The target is the bacterial small ribosomal subunit protein uS5.

Target sequence: MTFQRSTAASDSYDGEKSFEENVVQVYRCSKVVKGGRRFSFGALVVLGDRHGTIGIGYGKANEVPQAVDKGIAEAKKDLHHVSLRGNTIPHRVLGRCGASKVVLIPASEGTGVIAGKKLRPLLELAGIHDVLTKAYGSTSPKNLLKAGLDALRKLRQADTVKALRGVELQ

Starting minibinder sequence: ESLEEIVAKIMYRLTMRLIELYQLKNESEGAMRRRYKRMIRKTERMLKALRDKDYARYFIVKLTPVSAQ

Here is the predicted structure of the unmutated complex.
């Protein structure tokens, strides 16, 4: 039943968002037990609809496919909405998690997603097509993705800011 | 060498391949990305069959071309 990441139900129904997953990193741990070695796996997963909904999940299991499925389930429980401006982001923003910092910079159409291999899926699955990024400090994949998500959560629409300023002027 | 040891070796090899395939998919686009997704699906089906001790299913999936996955 669960051989497929996306379910046929998700792909078949009207109005239902189609989530895409990306396995950013698989962690392998070996454990010494009676009778030899056993492996456990962790899967760091990004889940998004390419239209402003994004989540990160981490799953653990004795087999990789099961770890990925758990990572997807975790991501679905912690989805965030991201305010986009067309194919890019509305403004420059800094995100932070632990020793990791990520700067996202709006870019013109045609620039593409300029990001390292671990960060790129987060931005693409959020629905960003054009963006410049810089990563600072720790490049640990978990902290890097969390810093990127922190940045994405801080994005605000420019028109909303202008409207709020107009109210303040009275 | 026992059946269990043989199966464990095959599962280890498939698991390492699966990890590599996720990396290759992430670095690819278009038709290549779609091909890697099919290879991932095939590998996952083989691993599930071995985990379930369904060796007939394992060989069916193994012998099925990637394009049919």
């Amino acid at each position: 039943m669960t051989f497929q990441r996306s379910t046929a139900a998700s792909d078949s129904y009207d109005g239902e968002k189609s989530f895409e997953e990306n396995v950013v990193q698989v962690y392998r741990c070996s454990k010494v037990v009676k009778g030899g070695r056993r492996f456990s796996f962790g899967a760091l997963v990004v889940l998004g609809d390419r239209h402003g909904t994004i989540g990160i999940g981490y799953g653990k299991a004795n087999e990789v496919p099961q770890a990925v499925d758990k990572g997807i389930a975790e991501a679905k429980k912690d989805l965030h909405h991201v305010s986009l401006r067309g194919n890019t982001i509305p403004h420059r923003v800094l995100g932070r998690c632990g020793a990791s910092k990520v700067v996202l910079i709006p870019a013109s159409e045609g620039t593409g997603v300029i990001a390292g291999k671990k960060l790129r899926p987060l931005l693409e699955l959020a629905g960003i097509h054009d963006v410049l990024t810089k990563a600072y400090g720790s490049t640990s994949p978990k902290n890097l993705l969390k810093a990127g998500l922190d940045a994405l959560r801080k994005l605000r629409q420019a028109d909303t800011v202008k409207a709020l300023r107009g109210v303040e002027l009275q | 060498e026992s059946l269990e040891e043989i199966v464990a070796k095959i599962m280890y090899r498939l698991t390492m391949r699966l990890i590599e395939l996720y990396q290759l998919k992430n670095e690819s686009e278009g038709a290549m990305r779609r091909r890697y997704k099919r290879m991932i699906r095939k590998t996952e089906r083989m691993l599930k069959a071995l985990r379930d001790k369904d060796y007939a299913r394992y060989f069916i999936v193994k012998l099925t071309p990637v394009s049919a996955q």

All structures and binding outcomes here are computed predictions, and none has been tested by experiment.

## Variant 1: E44W+R45T

In the binder's second helix, Glu44 rested against target Pro65, while Arg45 had no steady partner. Judged against the running best, then the starting design, E44W+R45T conferred diminished predicted binding. The variant could not be placed on the target with confidence. The bulky tryptophan may have fitted poorly, or threonine may have weakened the helix.

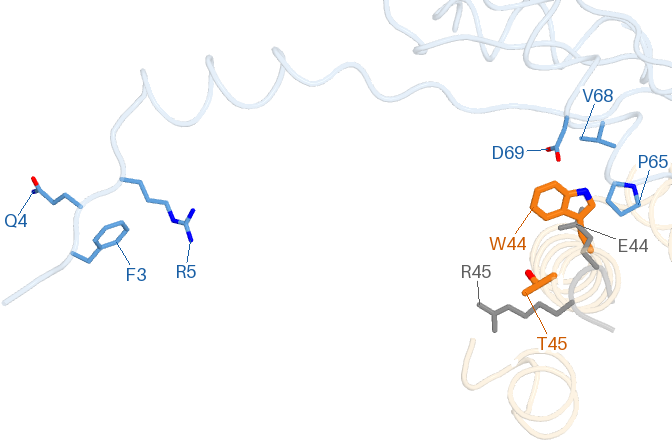
E44W+R45T near target Phe3, Pro65 and Val68, with old side chains gray, new ones orange and target residues blue. Here and below, any dashes link polar atoms that lie close in one sampled model; a bond that most other predictions lack is treated as absent in the text.

## Variant 2: Y12I+R51Q

Binder Tyr12, in the first helix, hydrogen-bonded to target Arg28 and lay against Phe39. Binder Arg51, in the second, formed a salt bridge with target Glu63. Put simply, Y12I+R51Q was predicted to make the binder stick less tightly. No reliable binding arrangement emerged. Isoleucine lacks tyrosine's ring and hydroxyl, and glutamine lacks arginine's charge, so either loss could have mattered.

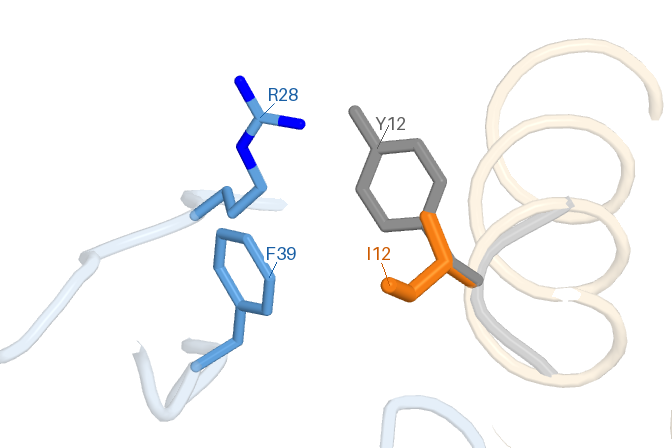
Y12I, laid onto the earlier design's pose, beside target Arg28 and Phe39.

## Variant 3: Y22F+R45F

Binder Tyr22, in the first helix, touched target Val23 and Val68, while binder Arg45 had no lasting contact. For the Y22F+R45F variant, predicted affinity held about steady. Phe22 kept both valine contacts, suggesting that the ring mattered more than the hydroxyl. Binder Phe45 reached target Phe3 and Gln4, and binder Val61 and Thr64 also met Phe3, without net benefit. Neither mutation was kept.

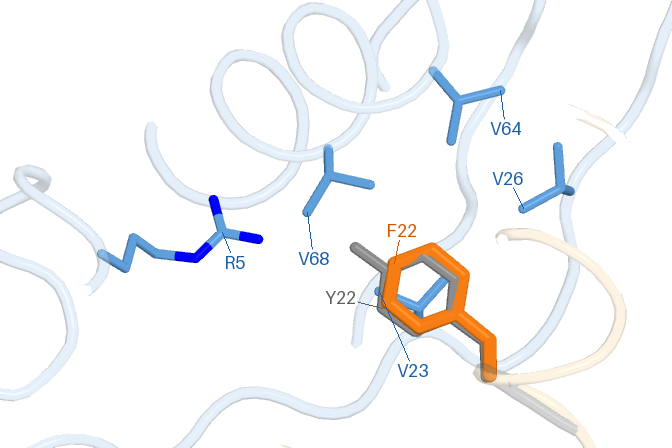
Y22F with target Val23, Val26 and Val68.

## Variant 4: T15N+K62L

Binder Thr15, in the first helix, lay against target Phe41. Lys62, in the third helix, made no steady contact. With T15N+K62L, the modelled complex seemed far more tightly bound, and this became the running best.

Asn15 kept the Phe41 contact, reached target Glu63 and Val64, and hydrogen-bonded to the Val64 backbone. The binder also shifted: its Tyr12 gained target Phe41, its Ile19 traded Val64 for Tyr27 and Arg28, and its Asn26 lost a hydrogen bond to target Asn22. An amide anchored to the backbone plausibly explains the gain, although Leu62, still without a partner, may have helped indirectly.

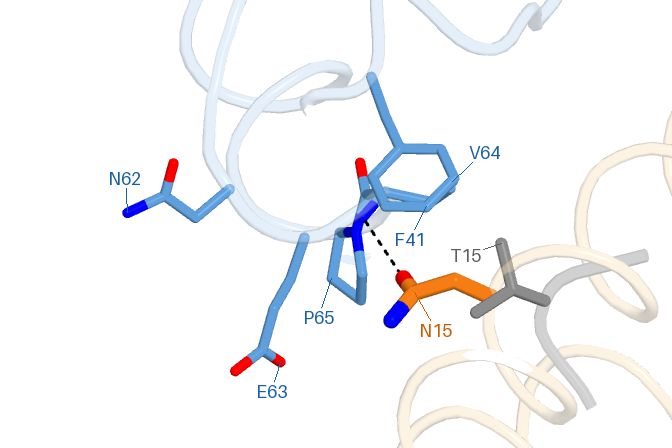
T15N with target Phe41, Glu63 and Val64.

## Variant 5: R33K+E44Y

In the binder's second helix, Arg33 only grazed target Asn22, and Glu44 still rested against target Pro65. What R33K+E44Y produced was tighter predicted binding, and both mutations joined the running best. Lys33 had no steady partner, whereas Tyr44 touched target Phe3 as well as Pro65. An aromatic ring probably suits those nonpolar neighbors better than a carboxylate, though it was not tested alone. The result with tryptophan in variant 1 cautions against assuming that any ring would do.

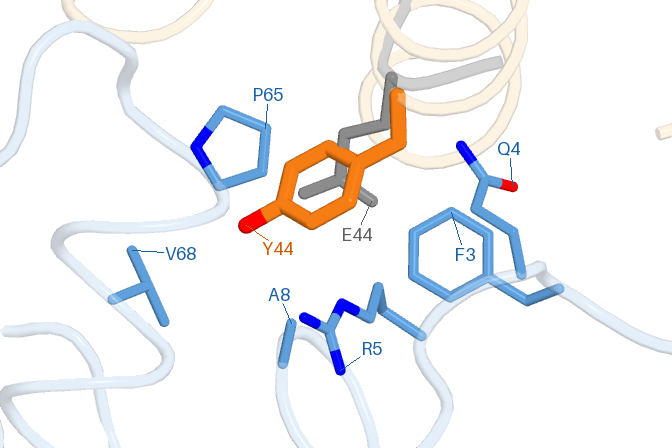
E44Y with target Phe3 and Pro65.

## Variant 6: K37I+R51L

Binder Lys37, in the second helix, had no regular partner, while Arg51 paired with target Glu63. Judged against the running best, K37I+R51L conferred essentially no change in predicted binding. Ile37 gained no contact, but Leu51 and binder Met11 both settled against Glu63. The salt bridge appeared dispensable, perhaps because water competes for such charged pairs. The running best stayed as it was.

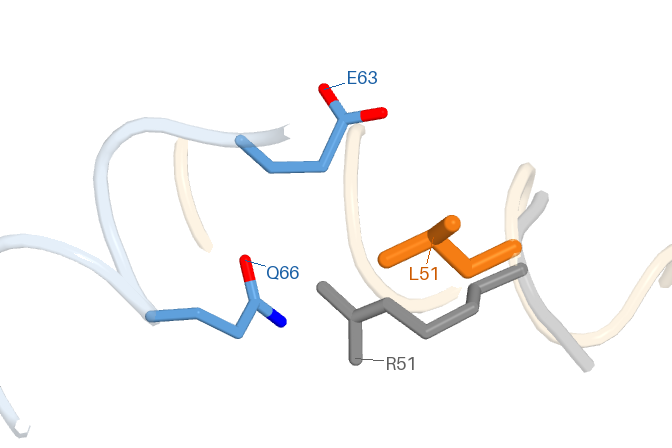
R51L beside target Glu63 and Gln66.

## Variant 7: Y22I+R51K

Binder Tyr22 now covered target Val23, Val26 and Val68, and binder Arg51 still bridged to target Glu63. Y22I+R51K was predicted to loosen the binder's hold and was set aside. Ile22 retained Val23 and Val26 but lost Val68, while Lys51 merely brushed Glu63 and Gln66. Since variant 6 had tolerated losing the salt bridge, isoleucine's shorter reach across the valine patch was the likelier cause.

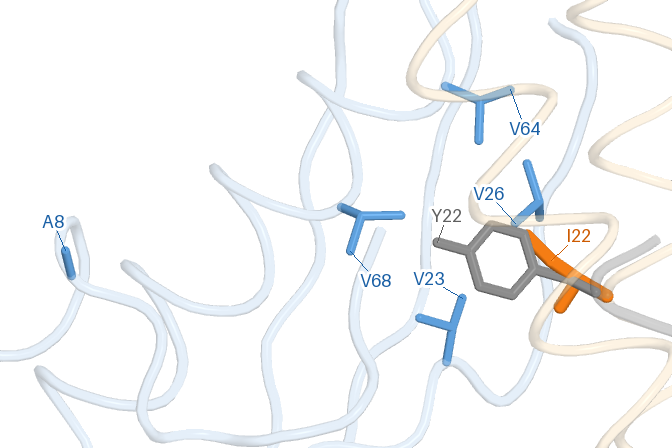
Y22I with target Val23, Val26 and Val68.

## Variant 8: Y12Q+M16K

Binder Tyr12 hydrogen-bonded to target Arg28 and nestled against Arg28, Phe39 and Phe41. One helical turn along, binder Met16 also touched Arg28. For the Y12Q+M16K variant, computed affinity declined, and it was dropped. Gln12 kept only a faint contact with Phe39, while Lys16 brought a positive charge close to Arg28. Lost aromatic packing and charge repulsion could both have contributed.

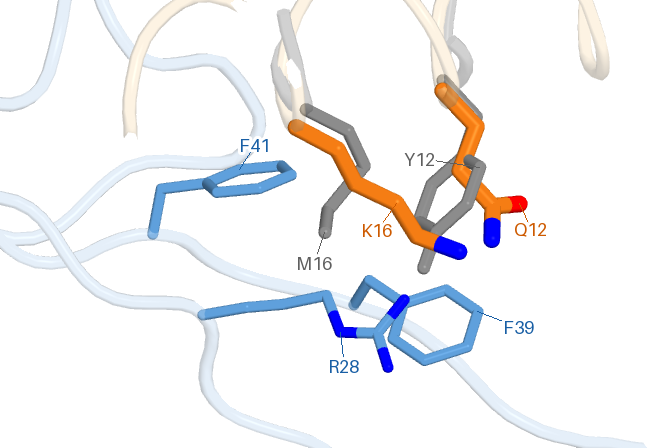
Y12Q+M16K with target Arg28, Phe39 and Phe41.

## Variant 9: L18K+R41E

Binder Leu18, in the first helix, sat against target Val64 and Pro65. Binder Arg41, in the second, had no steady contact. With L18K+R41E, the predicted complex seemed far more loosely bound, and the pair was discarded. The binder's position became too uncertain to assign contacts. Burying lysine's charge against a nonpolar patch would be costly, although the charge reversal at position 41 may also have hurt.

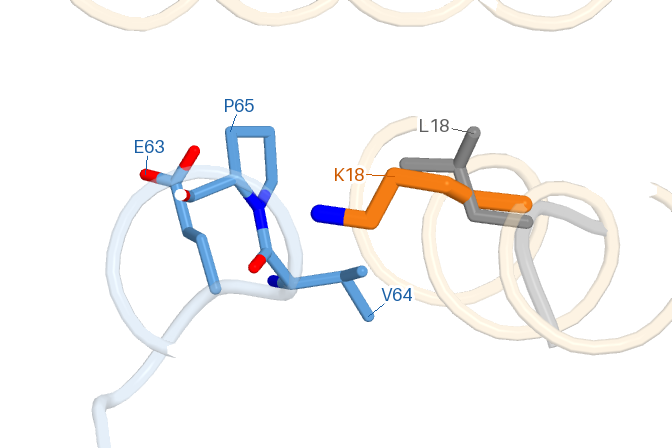
L18K, laid onto the earlier design's pose, near target Glu63, Val64 and Pro65.

## Variant 10: M11G+K42A

Binder Met11, in the first helix, only skimmed target Glu63, and Lys42, in the second, had no stable partner. M11G+K42A produced essentially unaltered predicted binding and was not retained. Neither new residue made steady contact. Both original side chains apparently contributed little to the interface, though glycine is generally unfavorable within a helix.

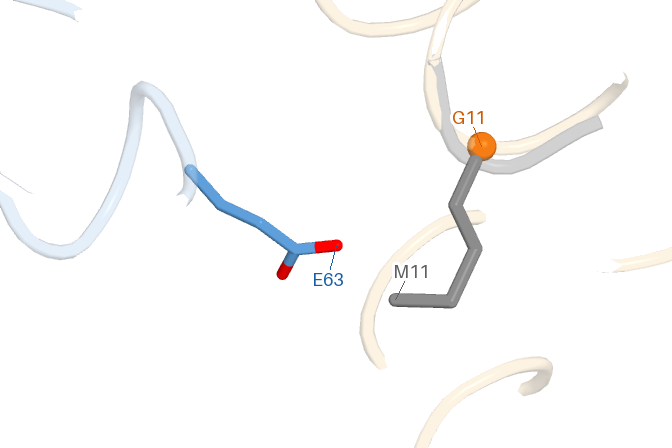
M11G near target Glu63.

## Variant 11: Y12W+Y44I

Binder Tyr12 engaged target Arg28, Phe39 and Phe41, while binder Tyr44 spanned target Phe3 and Pro65. Judged against the running best, Y12W+Y44I conferred diminished predicted binding and was not adopted. Trp12 lost the hydrogen bond and only grazed Arg28 and Phe39, suggesting that a larger ring could not reproduce tyrosine's fit. Ile44 kept Pro65 but lost Phe3, so either mutation could have been responsible.

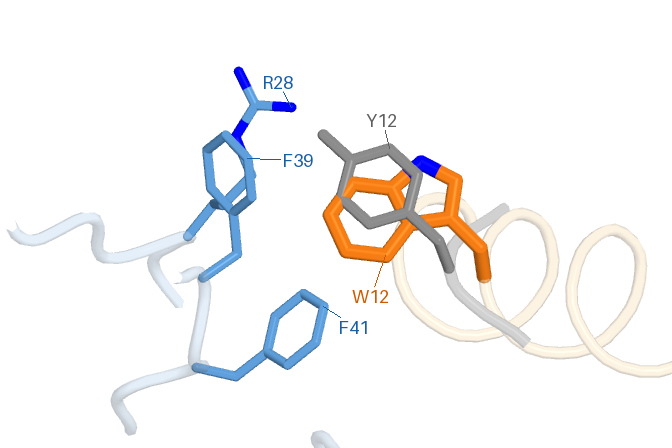
Y12W with target Arg28, Phe39 and Phe41.

## Variant 12: I40R+R45E

Neither Ile40 nor Arg45, both in the binder's second helix, touched the target consistently. Put simply, I40R+R45E made the modelled binder stick less tightly, and it was left behind. The replacements made no steady contacts either, so the contacts did not explain the decline. Disturbed packing or charge balance within the binder is one possibility.

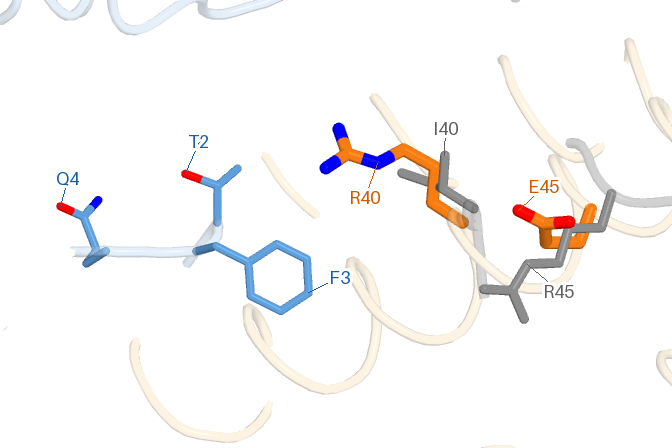
I40R+R45E near target Thr2, Phe3 and Gln4.

## Variant 13: N15Q+M16I

Binder Asn15 touched target Phe41, Glu63 and Val64 and hydrogen-bonded to the Val64 backbone, while binder Met16 leaned on target Arg28. For the N15Q+M16I variant, predicted affinity stayed about level, so the running best stood. Gln15 lost the packing against Val64 but preserved the hydrogen bond and the other contacts. Ile16 only brushed Arg28 and Phe41. This supported the idea that position 15 needed an amide able to reach the target backbone.

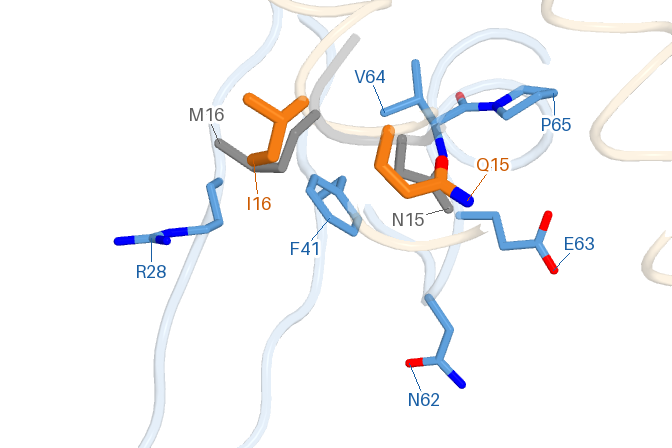
N15Q+M16I with target Arg28, Phe41, Glu63 and Val64.

## Variant 14: Y12N+R51F

Binder Tyr12 lay among target Arg28, Phe39 and Phe41, and binder Arg51 paired with target Glu63. With Y12N+R51F, the modelled complex seemed much more loosely bound, and neither mutation was kept.

Asn12 scarcely reached Phe39, and Phe51 met target Met1 and Phe3 instead of Glu63. As the binder shifted, its Asn15 gained a hydrogen bond to Glu63 and its Lys48 met Phe3, but its Ile19 lost target Tyr27. Losing Tyr12 was the likelier cause, since every variant replacing it had fared worse, though Phe51 may have encouraged the shift.

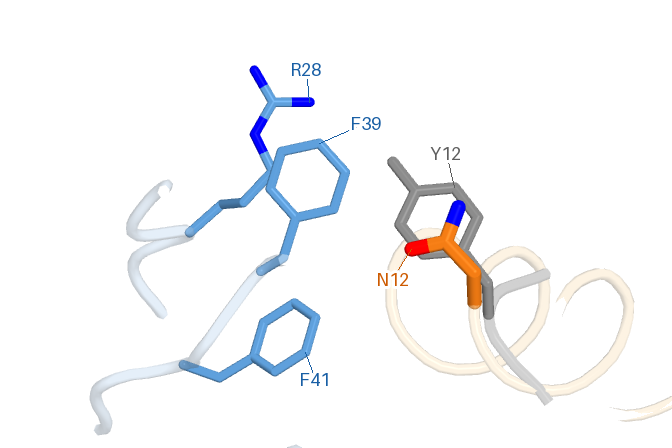
Y12N with target Arg28, Phe39 and Phe41.

## Variant 15: K37R+R51S

Binder Lys37 lacked a steady partner, and Arg51 held its salt bridge to target Glu63. What K37R+R51S produced was roughly unaltered predicted binding, so it was not carried forward. Arg37 lightly touched target Met1, and Ser51 made no lasting contact. That even a small serine was tolerated reinforced the inference that this salt bridge added little.

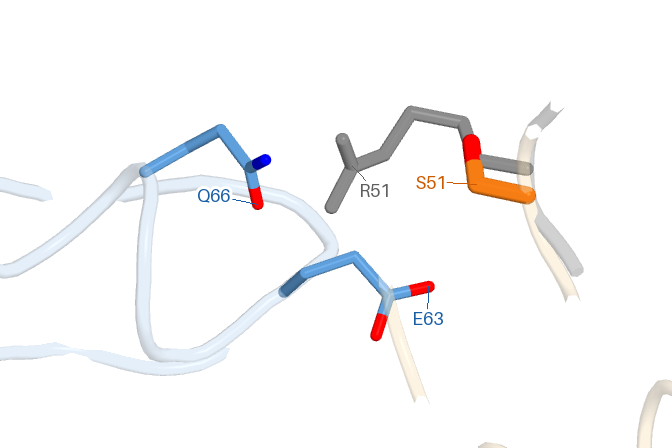
R51S near target Glu63 and Gln66.

## Variant 16: E1D+V61I

Glu1, at the binder's N-terminus, and Val61, in its third helix, had no steady target contacts. Judged against the running best, E1D+V61I conferred no appreciable change in predicted binding and was not kept. Both replacements preserved the original chemistry and neither engaged the target, which probably explains the result.

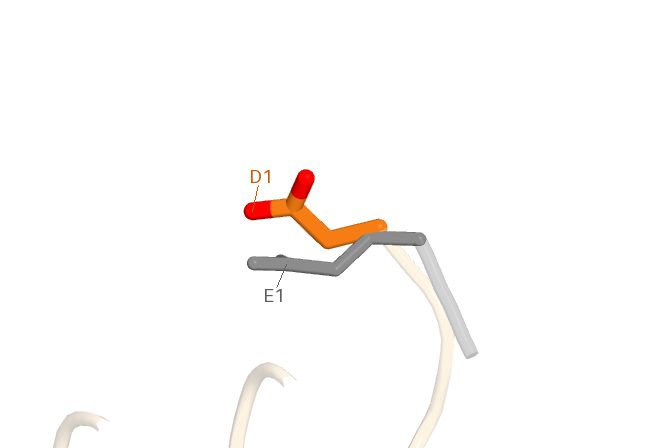
E1D, with no target residue close enough to be drawn.

## Variant 17: Y44F+K48V

Binder Tyr44 lay against target Phe3 and Pro65, while Lys48, one turn along, had no regular partner. Y44F+K48V was predicted to make the binder stick far less tightly and was discarded.

Phe44 kept both contacts, and Val48 made none. Binder Met11 moved against target Glu63 and the Arg51 salt bridge disappeared, but similar changes had been tolerated in variant 6. The contacts therefore left this large decline unexplained. The tyrosine hydroxyl may have mattered, or valine, a poor helix former, may have unsettled the second helix.

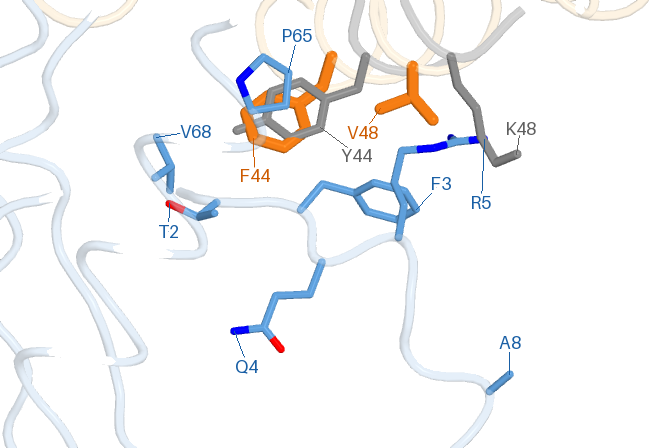
Y44F+K48V with target Phe3, Pro65 and Val68.

## Variant 18: L18W+N26T

In the binder's first helix, Leu18 touched target Val64 and Pro65, and Asn26 hydrogen-bonded to the backbone of target Val23 and Val24. For the L18W+N26T variant, predicted affinity declined sharply, and it was not adopted.

Trp18 added target Val68, but Thr26 lost the backbone bonds and only grazed target Asn22. The binder shifted, its Asn15 leaving target Glu63 and its Ile19 exchanging Tyr27 and Arg28 for Val64. Tryptophan may have wedged the helix out of place, or the shorter threonine may have released an anchor.

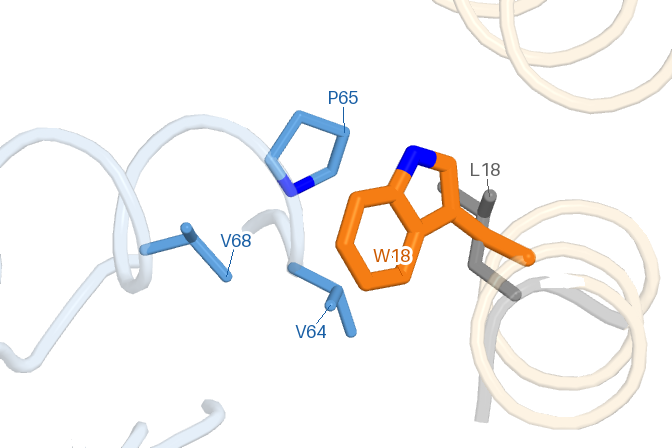
L18W with target Val64, Pro65 and Val68.

## The best design and what the predictions favored

The overall best was variant 5, carrying T15N+R33K+E44Y+K62L. Its interface was modelled with confidence, and it was predicted to bind far better than the starting design.

Final sequence: ESLEEIVAKIMYRLNMRLIELYQLKNESEGAMKRRYKRMIRKTYRMLKALRDKDYARYFIVLLTPVSAQ

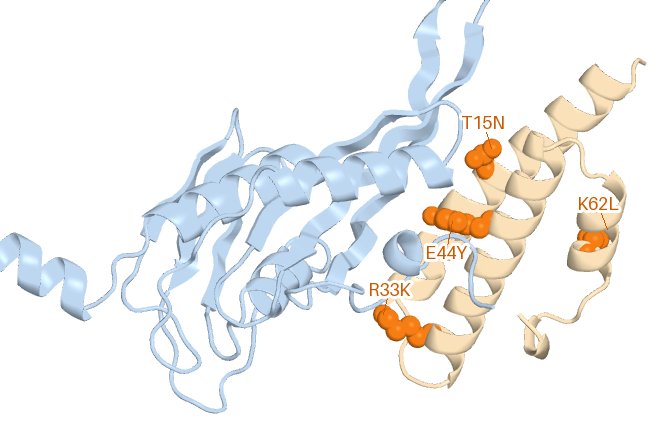
The whole final complex, with the target pale blue, the binder pale orange and side chains that differ from the start shown as orange spheres.

The predictions favored a first helix combining close nonpolar packing with hydrogen bonds. The preferred binder residues were tyrosine at 12 against target Arg28, Phe39 and Phe41; asparagine or glutamine at 15 for the Val64 backbone; leucine at 18 against Val64 and Pro65; and an aromatic ring at 22 over the valine patch. Binder Asn26 bonded to the target's Val23 and Val24 backbone. Binder Ile19, against target Val26, Tyr27, Arg28 and Phe41, was never varied, nor were binder Glu27 and Leu47, which met target Lys117 and Pro65 respectively.

On the binder's second helix, the predictions favored tyrosine at 44 against target Phe3 and Pro65, while the salt bridge from position 51 appeared optional. They argued against replacing Tyr12, shortening the side chain at 22 or 26, placing positive charge at 16 beside target Arg28, and putting charge or extra bulk at 18. Because every variant changed two positions at once, each of these preferences remains an inference.